# An antibody Fv against 50S ribosomal protein L18e

The starting design is an antibody Fv that sits across strands, loops and helices of its target, 50S ribosomal protein L18e from an unclassified Candidatus Micrarchaeota archaeon. All structures and changes in binding described here come from computation, not from experiment.

Target: MALKIKSDNIVKKGEIISLVKRKLGAGRRLAALLNRPKRKGAGVNLWKIGKNSKQGDVVAVPGKVLSAGELSHSVTVAAFAFSAGAKQKLEKAGCKCIALSQLGEKELKAAKIII

Starting design: VH: DVQLQESGPSLVKPSQTLSLTCSVTGDSVDSGFWSWIRKFPGNRLEYMGYVLGEENTYYNPSLKSRISITRDTSKNQYYLDLNSVTTEDTATYYCANLNRGYWGQGTLVTVSA VL: DIVLTQSPATLSVTPGNSVSLSCRASQSVRDYVHWYQQKSHESPRLLIKYGSNLESGIPSRFRGRGRGTRFRLSINSVETEDFGMYFCQQSYHLLETFGGGTKLEIK

Predicted starting complex, target first:
């Protein structure tokens, strides 16, 4: 475990540690991305998720999901955080919102990482 | 106005396959997470799994090789198949879309010789 | 599995009084807890999403609070239509789980 955790946020530290322990390349990549300085992880709007995913995909966002844009298809979105507007729109589109560290092994291997 | 309605047998013998249908009106099974949930005697609820589209399913690990959840968009229905049932599978079975807050009325299935 | 423990199992109340129902998670589920009401012979009805977000059409006498491992559902000035079962549910993990329920009954 070479990754130095830089966040004072206890929830974020827990997510990073959980992802590193998965012993999967995708888990370690998500942990490194989540551990980036705050200014580099400005967030991902829904339009970008919509553009880069299709029905039934698993999407992993190592940061916060923001509410600009729409989706017209249903995906699993795992993220560190969601704005209230993003949660509302994702659920209206029939999406599932879960915590980033809570993806199962099958889902993590299949996840599309969007930054 | 969205409605979910379970249908299927109320009595199944041990070792058989329990097969249930959820008929959906007011929304399309083409998108969204369409689930099965069961309530055992004593009010314990167990999440069984979901289907999303043609290729995305999730099953409770405790049910893994026994369970299959499928859908038929032309009939706007989705289905539960639970193989090799025992008396411990006696429960009220609900279809649901938990993200949207939709639940069926539930159907009691008794597994008995 | 993430275990949700609801208490009390049964809560007797006179209409007009206020009540609070408890749901405790075996590990942090952040704000990923939802509350349902199920009356006799009816489908479960979603009341609260994400700890505190009141669903459209649900009376404002229902209020949710909590984060992490401790969650509560409050009903101010209980009405006769409120009697029935109440369940909490977590969506933090793909394997979603439910509490054992609290039965709200007339005293």
């Amino acid at each position: 475990m070479a990754l130095k955790i830089k966040s004072d946020n206890i929830v974020k530290k827990g997510e990073i540690i959980s992802l590193v322990k998965r012993k999967l390349g995708a888990g370690r990549r998500l942990a490194a991305l989540l551990n980036r300085p705050k200014r580099k992880g400005a967030g991902v709007n829904l339009w970008k998720i919509g553009k880069n995913s299709k029905q039934g995909d698993v999407v992993a966002v190592p940061g916060k999901v923001l509410s600009a844009g729409e989706l017209s298809h249903s995906v699993t979105v795992a993220a560190f955080a969601f704005s209230a507007g993003a949660k509302q729109k994702l659920e209206k589109a029939g999406c599932k919102c879960i915590a980033l560290s809570q993806l199962g092994e099958k889902e993590l291997k299949a996840a599309k990482i969007i930054i | 106005d969205v409605q979910l309605q379970e249908s299927g047998p109320s009595l199944v013998k041990p070792s058989q396959t329990l097969s249930l249908t959820c008929s959906v009106t007011g929304d399309s099974v083409d998108s969204g997470f369409w689930s099965w949930i069961r309530k055992f005697p004593g009010n314990r609820l167990e999440y069984m799994g979901y289907v999303l589209g043609e290729e995305n399913t999730y099953y409770n690990p405790s049910l893994k090789s026994r369970i299959s959840i499928t859908r038929d968009t032309s009939k706007n229905q989705y289905y539960l198949d639970l193989n090799s049932v025992t008396t411990e599978d006696t429960a009220t079975y609900y279809c649901a879309n938990l993200n949207r807050g939709y639940w069926g009325q539930g159907t009691l299935v008794t597994v008995s010789a | 599995d993430i275990v949700l423990t609801q208490s009390p199992a049964t809560l007797s109340v006179t209409p007009g009084n206020s009540v609070s129902l408890s749901c405790r998670a075996s590990q942090s589920v952040r704000d990923y807890v939802h509350w349902y009401q199920q009356k006799s012979h009816e489908s479960p009805r979603l009341l609260i999403k994400y700890g505190s977000n009141l669903e459209s059409g649900i009376p404002s006498r229902f209020r949710g609070r909590g984060r992490g491992t401790r969650f509560r559902l409050s009903i101010n000035s209980v009405e006769t239509e409120d009697f029935g079962m109440y369940f909490c549910q977590q969506s933090y993990h793909l394997l979603e789980t439910f509490g054992g329920g609290t039965k709200l009954e007339i005293k």

Residues are numbered sequentially along each chain, not by an antibody scheme. The heavy chain covers the target's loop residues Q55, G56 and S74 and the neighbouring patch of V75, T76 and G94 to K96. The light chain lies over target I98, A99 and Q102, and forms salt bridges with target K87, E91 and K96. Each step makes a substitution in the baseline, the best design so far.

## Step 1: Light-chain Y50A

Light-chain Y50, in CDR-L2, rests against the target's helical K87 and E91 and hydrogen-bonds to E91. With Y50A, predicted affinity decreases sharply, and the baseline stays. The model cannot place the complex reliably, so new contacts are unknown. Alanine probably removes the ring and hydroxyl without offering any interaction in return.

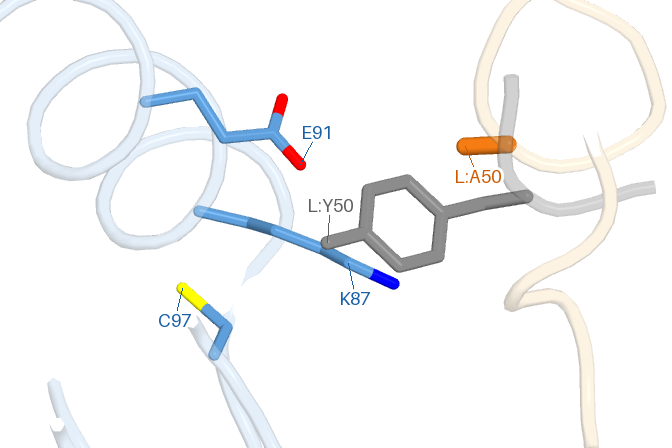
Light-chain Y50A near target K87 and E91, with the old side chain gray, the new one orange and target residues blue. These views use one predicted model apiece and draw its polar contacts as dashes; the description keeps to bonds found in a majority of the models.

## Step 2: Heavy-chain N99P

Heavy-chain N99, in CDR-H3, hydrogen-bonds to the backbone of target C95. N99P is expected to help and enters the baseline. Proline trades that bond for packing against target E91 and C95. Heavy-chain R100 now meets target G94 and light-chain Y32 reaches target A99, while light-chain L94 leaves target I98. The rigid ring may hold this short loop in a shape that suits the surface.

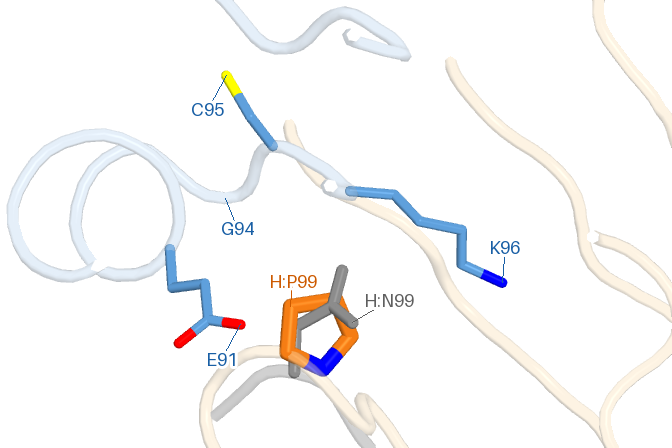
Heavy-chain N99P beside target E91, G94, C95 and K96.

## Step 3: Heavy-chain G32N

In CDR-H1, heavy-chain G32 hydrogen-bonds through its backbone to target S74. The G32N variant is far less likely to bind, by the model, and is set aside. Asparagine keeps the backbone bond and adds its own to S74, but heavy-chain S31 loses its bond to that serine. This exchange hardly explains so large a loss; the loop may need glycine's small size or backbone freedom.

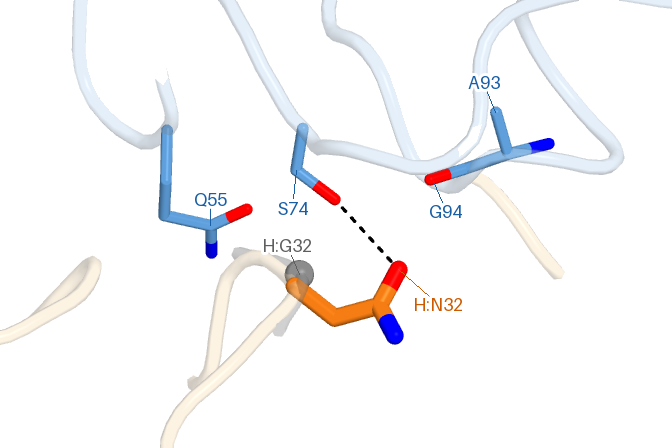
Heavy-chain G32N with target Q55, S74, A93 and G94.

## Step 4: Light-chain H93G

Light-chain H93, in CDR-L3, leans on Q102 in a target helix. Predicted affinity increases with H93G, which is carried forward. Glycine only grazes target K96, I98 and Q102, but its neighbours gain: light-chain Y92 forms a backbone-to-backbone hydrogen bond with target A99, and light-chain L94 recovers target I98. Removing the ring seems to let the loop settle against the strand.

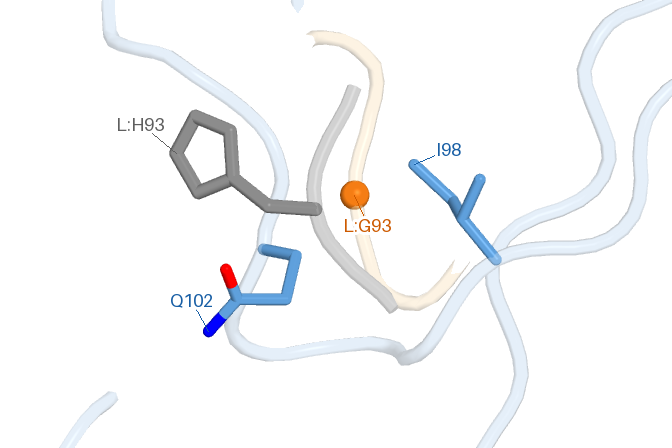
Light-chain H93G next to target I98 and Q102.

## Step 5: Light-chain L94P

Light-chain L94 lies against target K96, I98 and E107. L94P is expected to hurt, so leucine stays. Proline contacts target Q102 instead, and heavy-chain L52 loses its contact with target S74. Leucine's reach probably matters, letting it cover I98 and the nonpolar stems of the charged residues.

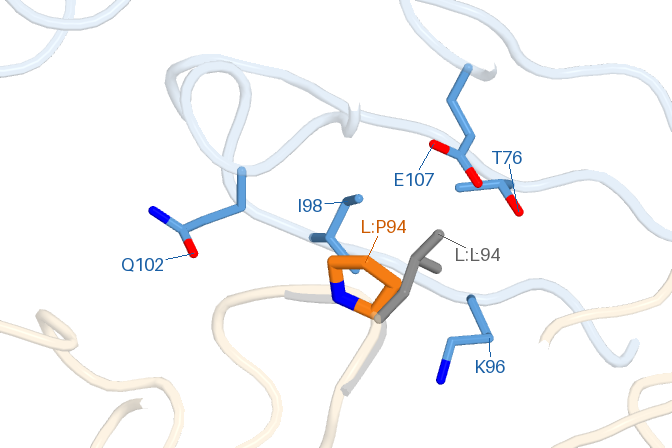
Light-chain L94P among target K96, I98, Q102 and E107.

## Step 6: Light-chain G93P

Light-chain G93 makes only glancing contact with target K96, I98 and Q102. G93P brings a large decrease in predicted affinity and is dropped. No dependable bound structure emerges. Proline restricts the backbone and lacks an amide hydrogen, either of which could disrupt the loop's fit.

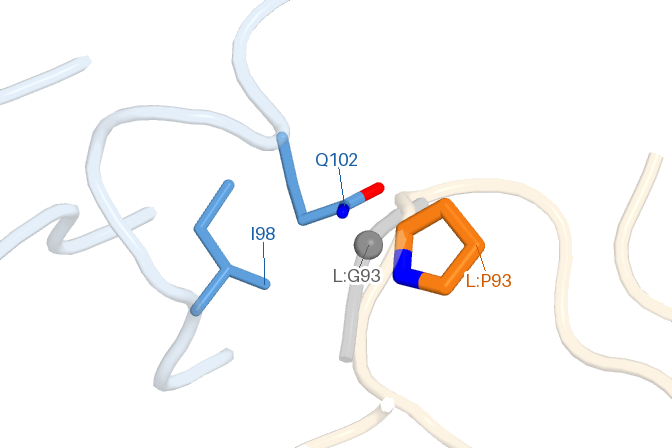
Light-chain G93P near target I98 and Q102.

## Step 7: Heavy-chain S31R

Heavy-chain S31 hydrogen-bonds to target S74. S31R leaves predicted affinity about the same, and the baseline keeps serine. Arginine gives up the bond and lies along target Q55, perhaps an even trade. This also suggests that losing the S31 bond is not the main cost of G32N.

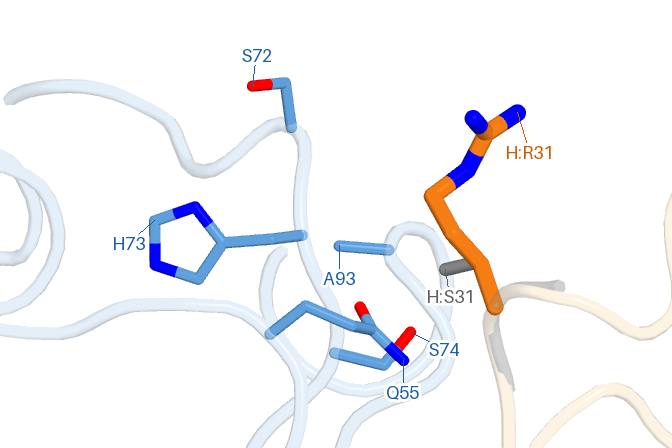
Heavy-chain S31R with target Q55, S72, H73 and S74.

## Step 8: Heavy-chain F33H

Heavy-chain F33, in CDR-H1, covers target V75, T76, G94, C95 and K96. With F33H the design is more likely to bind, by the model, and becomes the baseline. Histidine still lies against T76, C95 and K96, and adds hydrogen bonds to T76 and the G94 backbone. Heavy-chain L52 picks up target V75, and heavy-chain N56 bonds to target T76. A polar ring appears to suit this patch because it satisfies groups that phenylalanine can only cover.

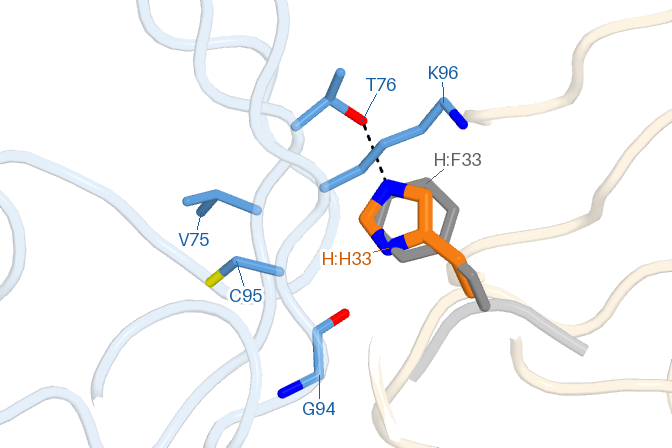
Heavy-chain F33H against target V75, T76, G94, C95 and K96.

## Step 9: Heavy-chain L52F

Heavy-chain L52, in CDR-H2, nestles against target G56, S74 and V75. Predicted affinity decreases with L52F, and it is not kept. Phenylalanine retains G56 and V75 but loses S74, while target T76 loses its packing with heavy-chain H33 and its bond to heavy-chain N56. The larger ring probably displaces its neighbours.

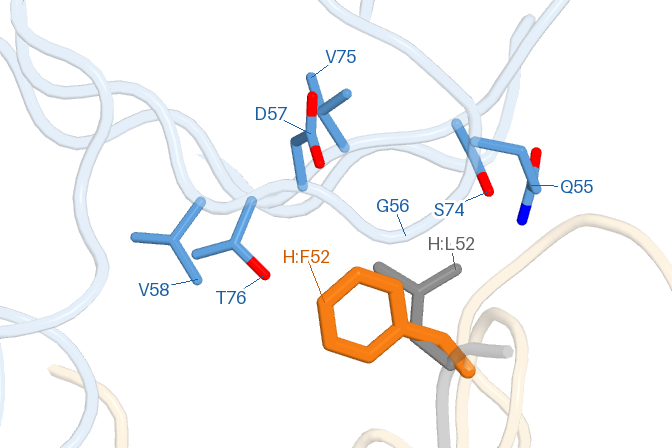
Heavy-chain L52F near target G56, S74, V75 and T76.

## Step 10: Light-chain Y50D

Light-chain Y50 still touches target K87 and E91, hydrogen-bonding to the latter. Y50D is expected to make little difference, so tyrosine remains. Aspartate forms a salt bridge with target K87, and light-chain D31 loses its own. Set beside alanine, this suggests that the position needs to engage the helix, but can do so through either a ring or a charge.

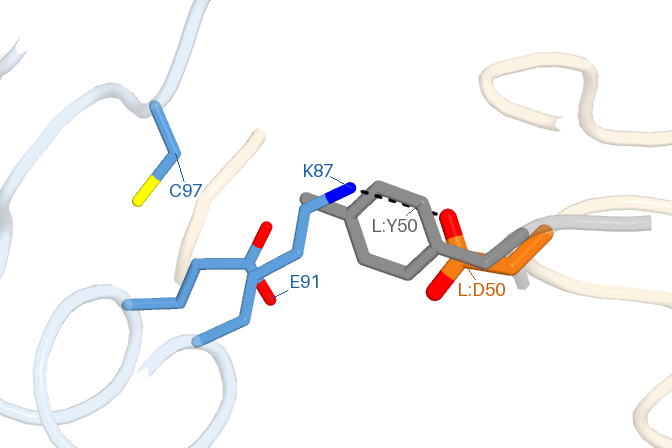
Light-chain Y50D beside target K87 and E91.

## Step 11: Heavy-chain N56R

Heavy-chain N56 hydrogen-bonds to target T76 and the backbone of target G56. The N56R variant is about as likely to bind, by the model, and is not adopted. Arginine keeps the G56 bond and reaches target V58. That contact may offset the lost T76 bond and the loss of heavy-chain H33's packing against T76.

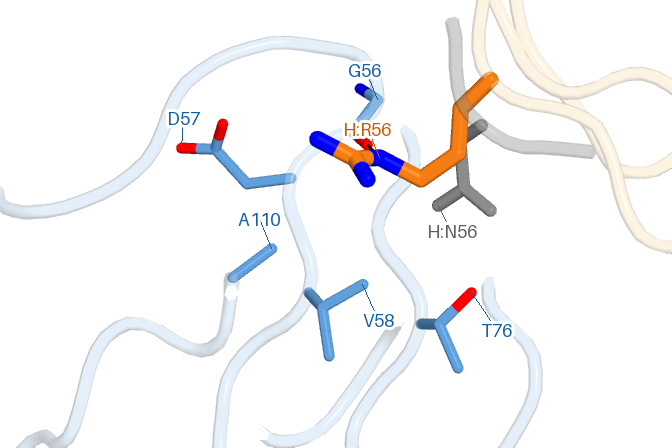
Heavy-chain N56R with target G56, V58 and T76.

## Step 12: Light-chain G93K

Light-chain G93 sits just within reach of target K96, I98 and Q102. G93K is expected to hurt greatly, and glycine stays. Lysine rests on Q102, and heavy-chain N56 loses its bond to target T76. These contacts do not explain the size of the loss. A long side chain may crowd the loop, and its positive charge may be unwelcome near target K96.

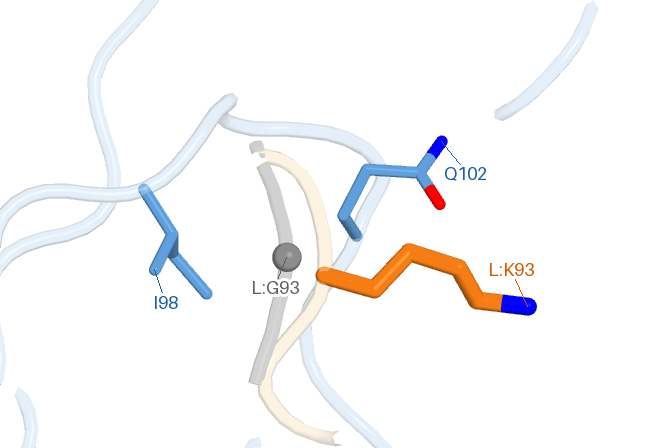
Light-chain G93K beside target I98 and Q102.

## Step 13: Light-chain R30V

In CDR-L1, light-chain R30 touches target V11 and hydrogen-bonds to the backbone of target F80. Predicted affinity holds roughly level with R30V, leaving the baseline unchanged. Valine only brushes V11, while heavy-chain N56 gains packing against target G56. Arginine's contacts here appear to be dispensable.

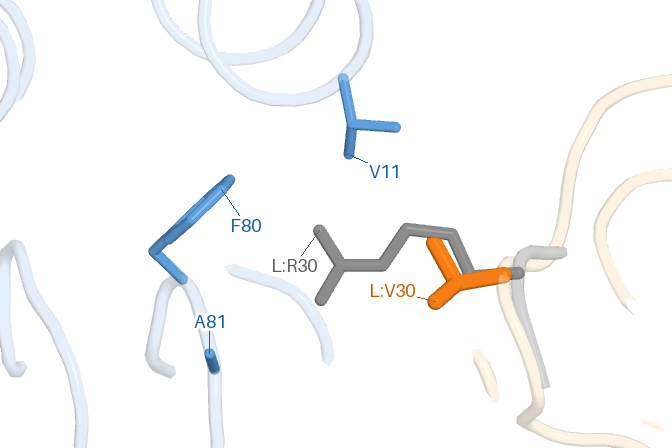
Light-chain R30V near target V11, F80 and A81.

## Step 14: Heavy-chain L52I

Heavy-chain L52 contacts target G56, S74 and V75. L52I is expected neither to help nor to hurt appreciably, so leucine is retained. Isoleucine keeps the same partners, although heavy-chain N56 loses its bond to target T76. Together with L52F, this suggests that size matters more here than branching.

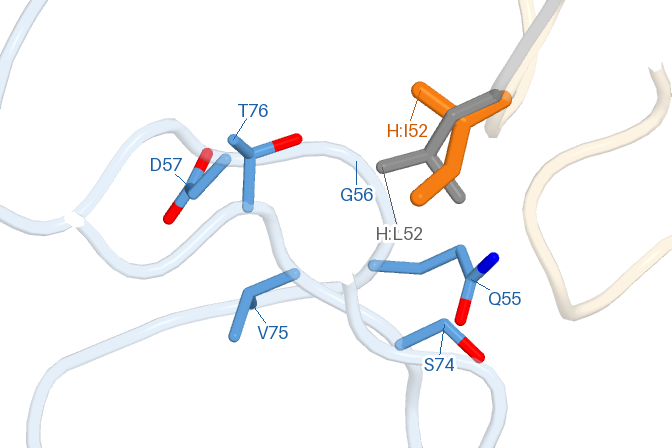
Heavy-chain L52I against target G56, S74 and V75.

## Step 15: Heavy-chain Y58H

Heavy-chain Y58, in CDR-H2, only skims target E107. Y58H has little effect on predicted affinity and is not carried forward. Histidine hydrogen-bonds to E107, but such a bond may gain little over the bonds both groups could make with water.

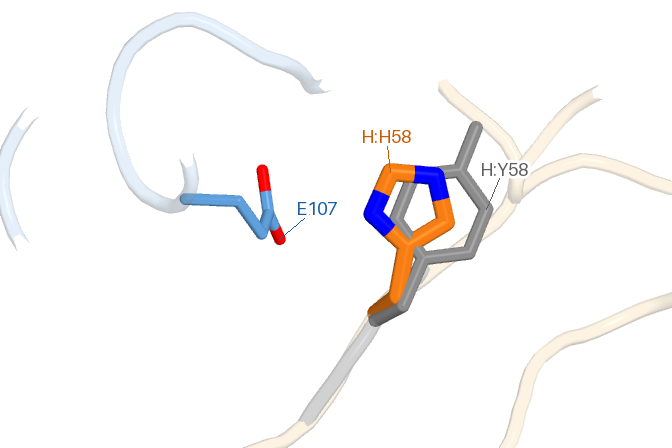
Heavy-chain Y58H next to target E107.

## Step 16: Light-chain G93S

Light-chain G93 lies lightly over target K96, I98 and Q102. With G93S, the model finds binding about equally likely, and the baseline stands. Serine touches Q102, and heavy-chain N56 loses its bond to target T76. Lysine causes the same contact changes with a much poorer prediction, so serine is probably tolerated because it is small and uncharged.

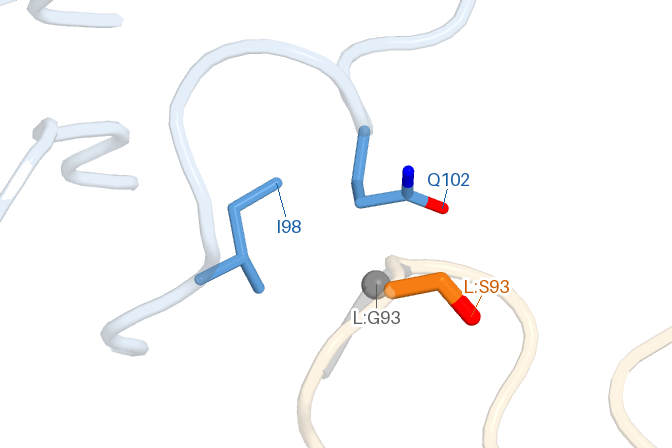
Light-chain G93S with target I98 and Q102.

## Step 17: Light-chain Y32F

Light-chain Y32, in CDR-L1, rests on target I98. Predicted affinity is essentially unchanged by Y32F, and tyrosine stays. Phenylalanine keeps I98 and also meets target F82. The ring seems to supply the useful contact, with little contribution from the hydroxyl.

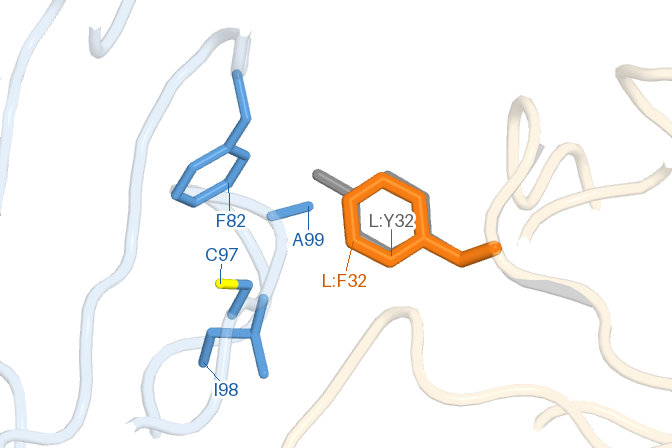
Light-chain Y32F among target F82, C97, I98 and A99.

## Step 18: Light-chain D31E

Light-chain D31 forms a salt bridge with target K87. D31E is expected to be about neutral and is left out. Glutamate preserves the bridge, presumably because the flexible lysine accommodates either length of acid.

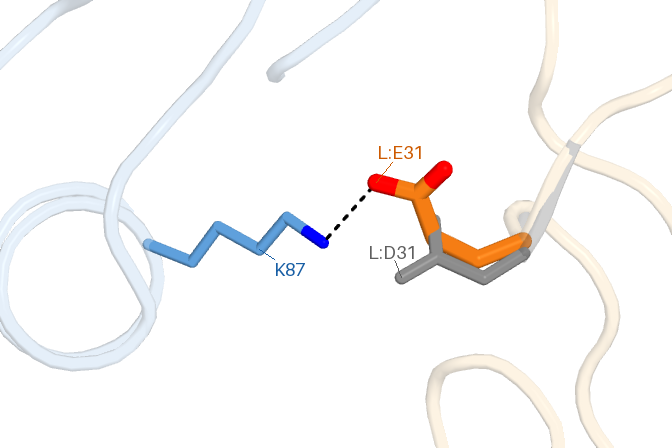
Light-chain D31E beside target K87.

## The final design and what the target wants

The best design is the baseline from step 8, combining heavy-chain F33H/N99P with light-chain H93G. Its predicted affinity is far higher than at the start, and the model is confident in its interface.

Final design: VH: DVQLQESGPSLVKPSQTLSLTCSVTGDSVDSGHWSWIRKFPGNRLEYMGYVLGEENTYYNPSLKSRISITRDTSKNQYYLDLNSVTTEDTATYYCANLPRGYWGQGTLVTVSA VL: DIVLTQSPATLSVTPGNSVSLSCRASQSVRDYVHWYQQKSHESPRLLIKYGSNLESGIPSRFRGRGRGTRFRLSINSVETEDFGMYFCQQSYGLLETFGGGTKLEIK

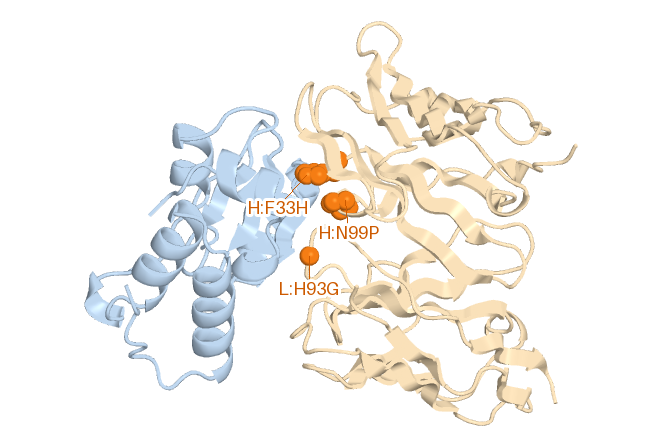
The final complex, with the target pale blue, the binder pale orange and the side chains that differ from the start as orange spheres.

The predictions favor a polar ring at heavy-chain 33, bonding to target T76 and the G94 backbone, and proline at heavy-chain 99 against target E91 and C95. Nearby, they favor glycine at heavy-chain 32 and leucine or isoleucine at heavy-chain 52, over target G56, S74 and V75.

Along the target's K96 to A99 strand, they favor glycine or serine at light-chain 93, leucine at 94 and either tyrosine or phenylalanine at 32. Light-chain 50 does best engaging the K87 and E91 helix with tyrosine or aspartate, and either acid serves at light-chain 31. The salt bridges from light-chain K49 to target E91 and light-chain E96 to target K96 are present in both the starting and final designs, but their importance is untested. Heavy-chain 31, 56 and 58 and light-chain 30 tolerate the substitutions tried.

The predictions argue against asparagine at heavy-chain 32, phenylalanine at heavy-chain 52, alanine at light-chain 50, bulk or proline at light-chain 93, and proline at light-chain 94. An added hydrogen bond does not by itself raise predicted affinity; the favored substitutions are accompanied by new contacts from the surrounding residues.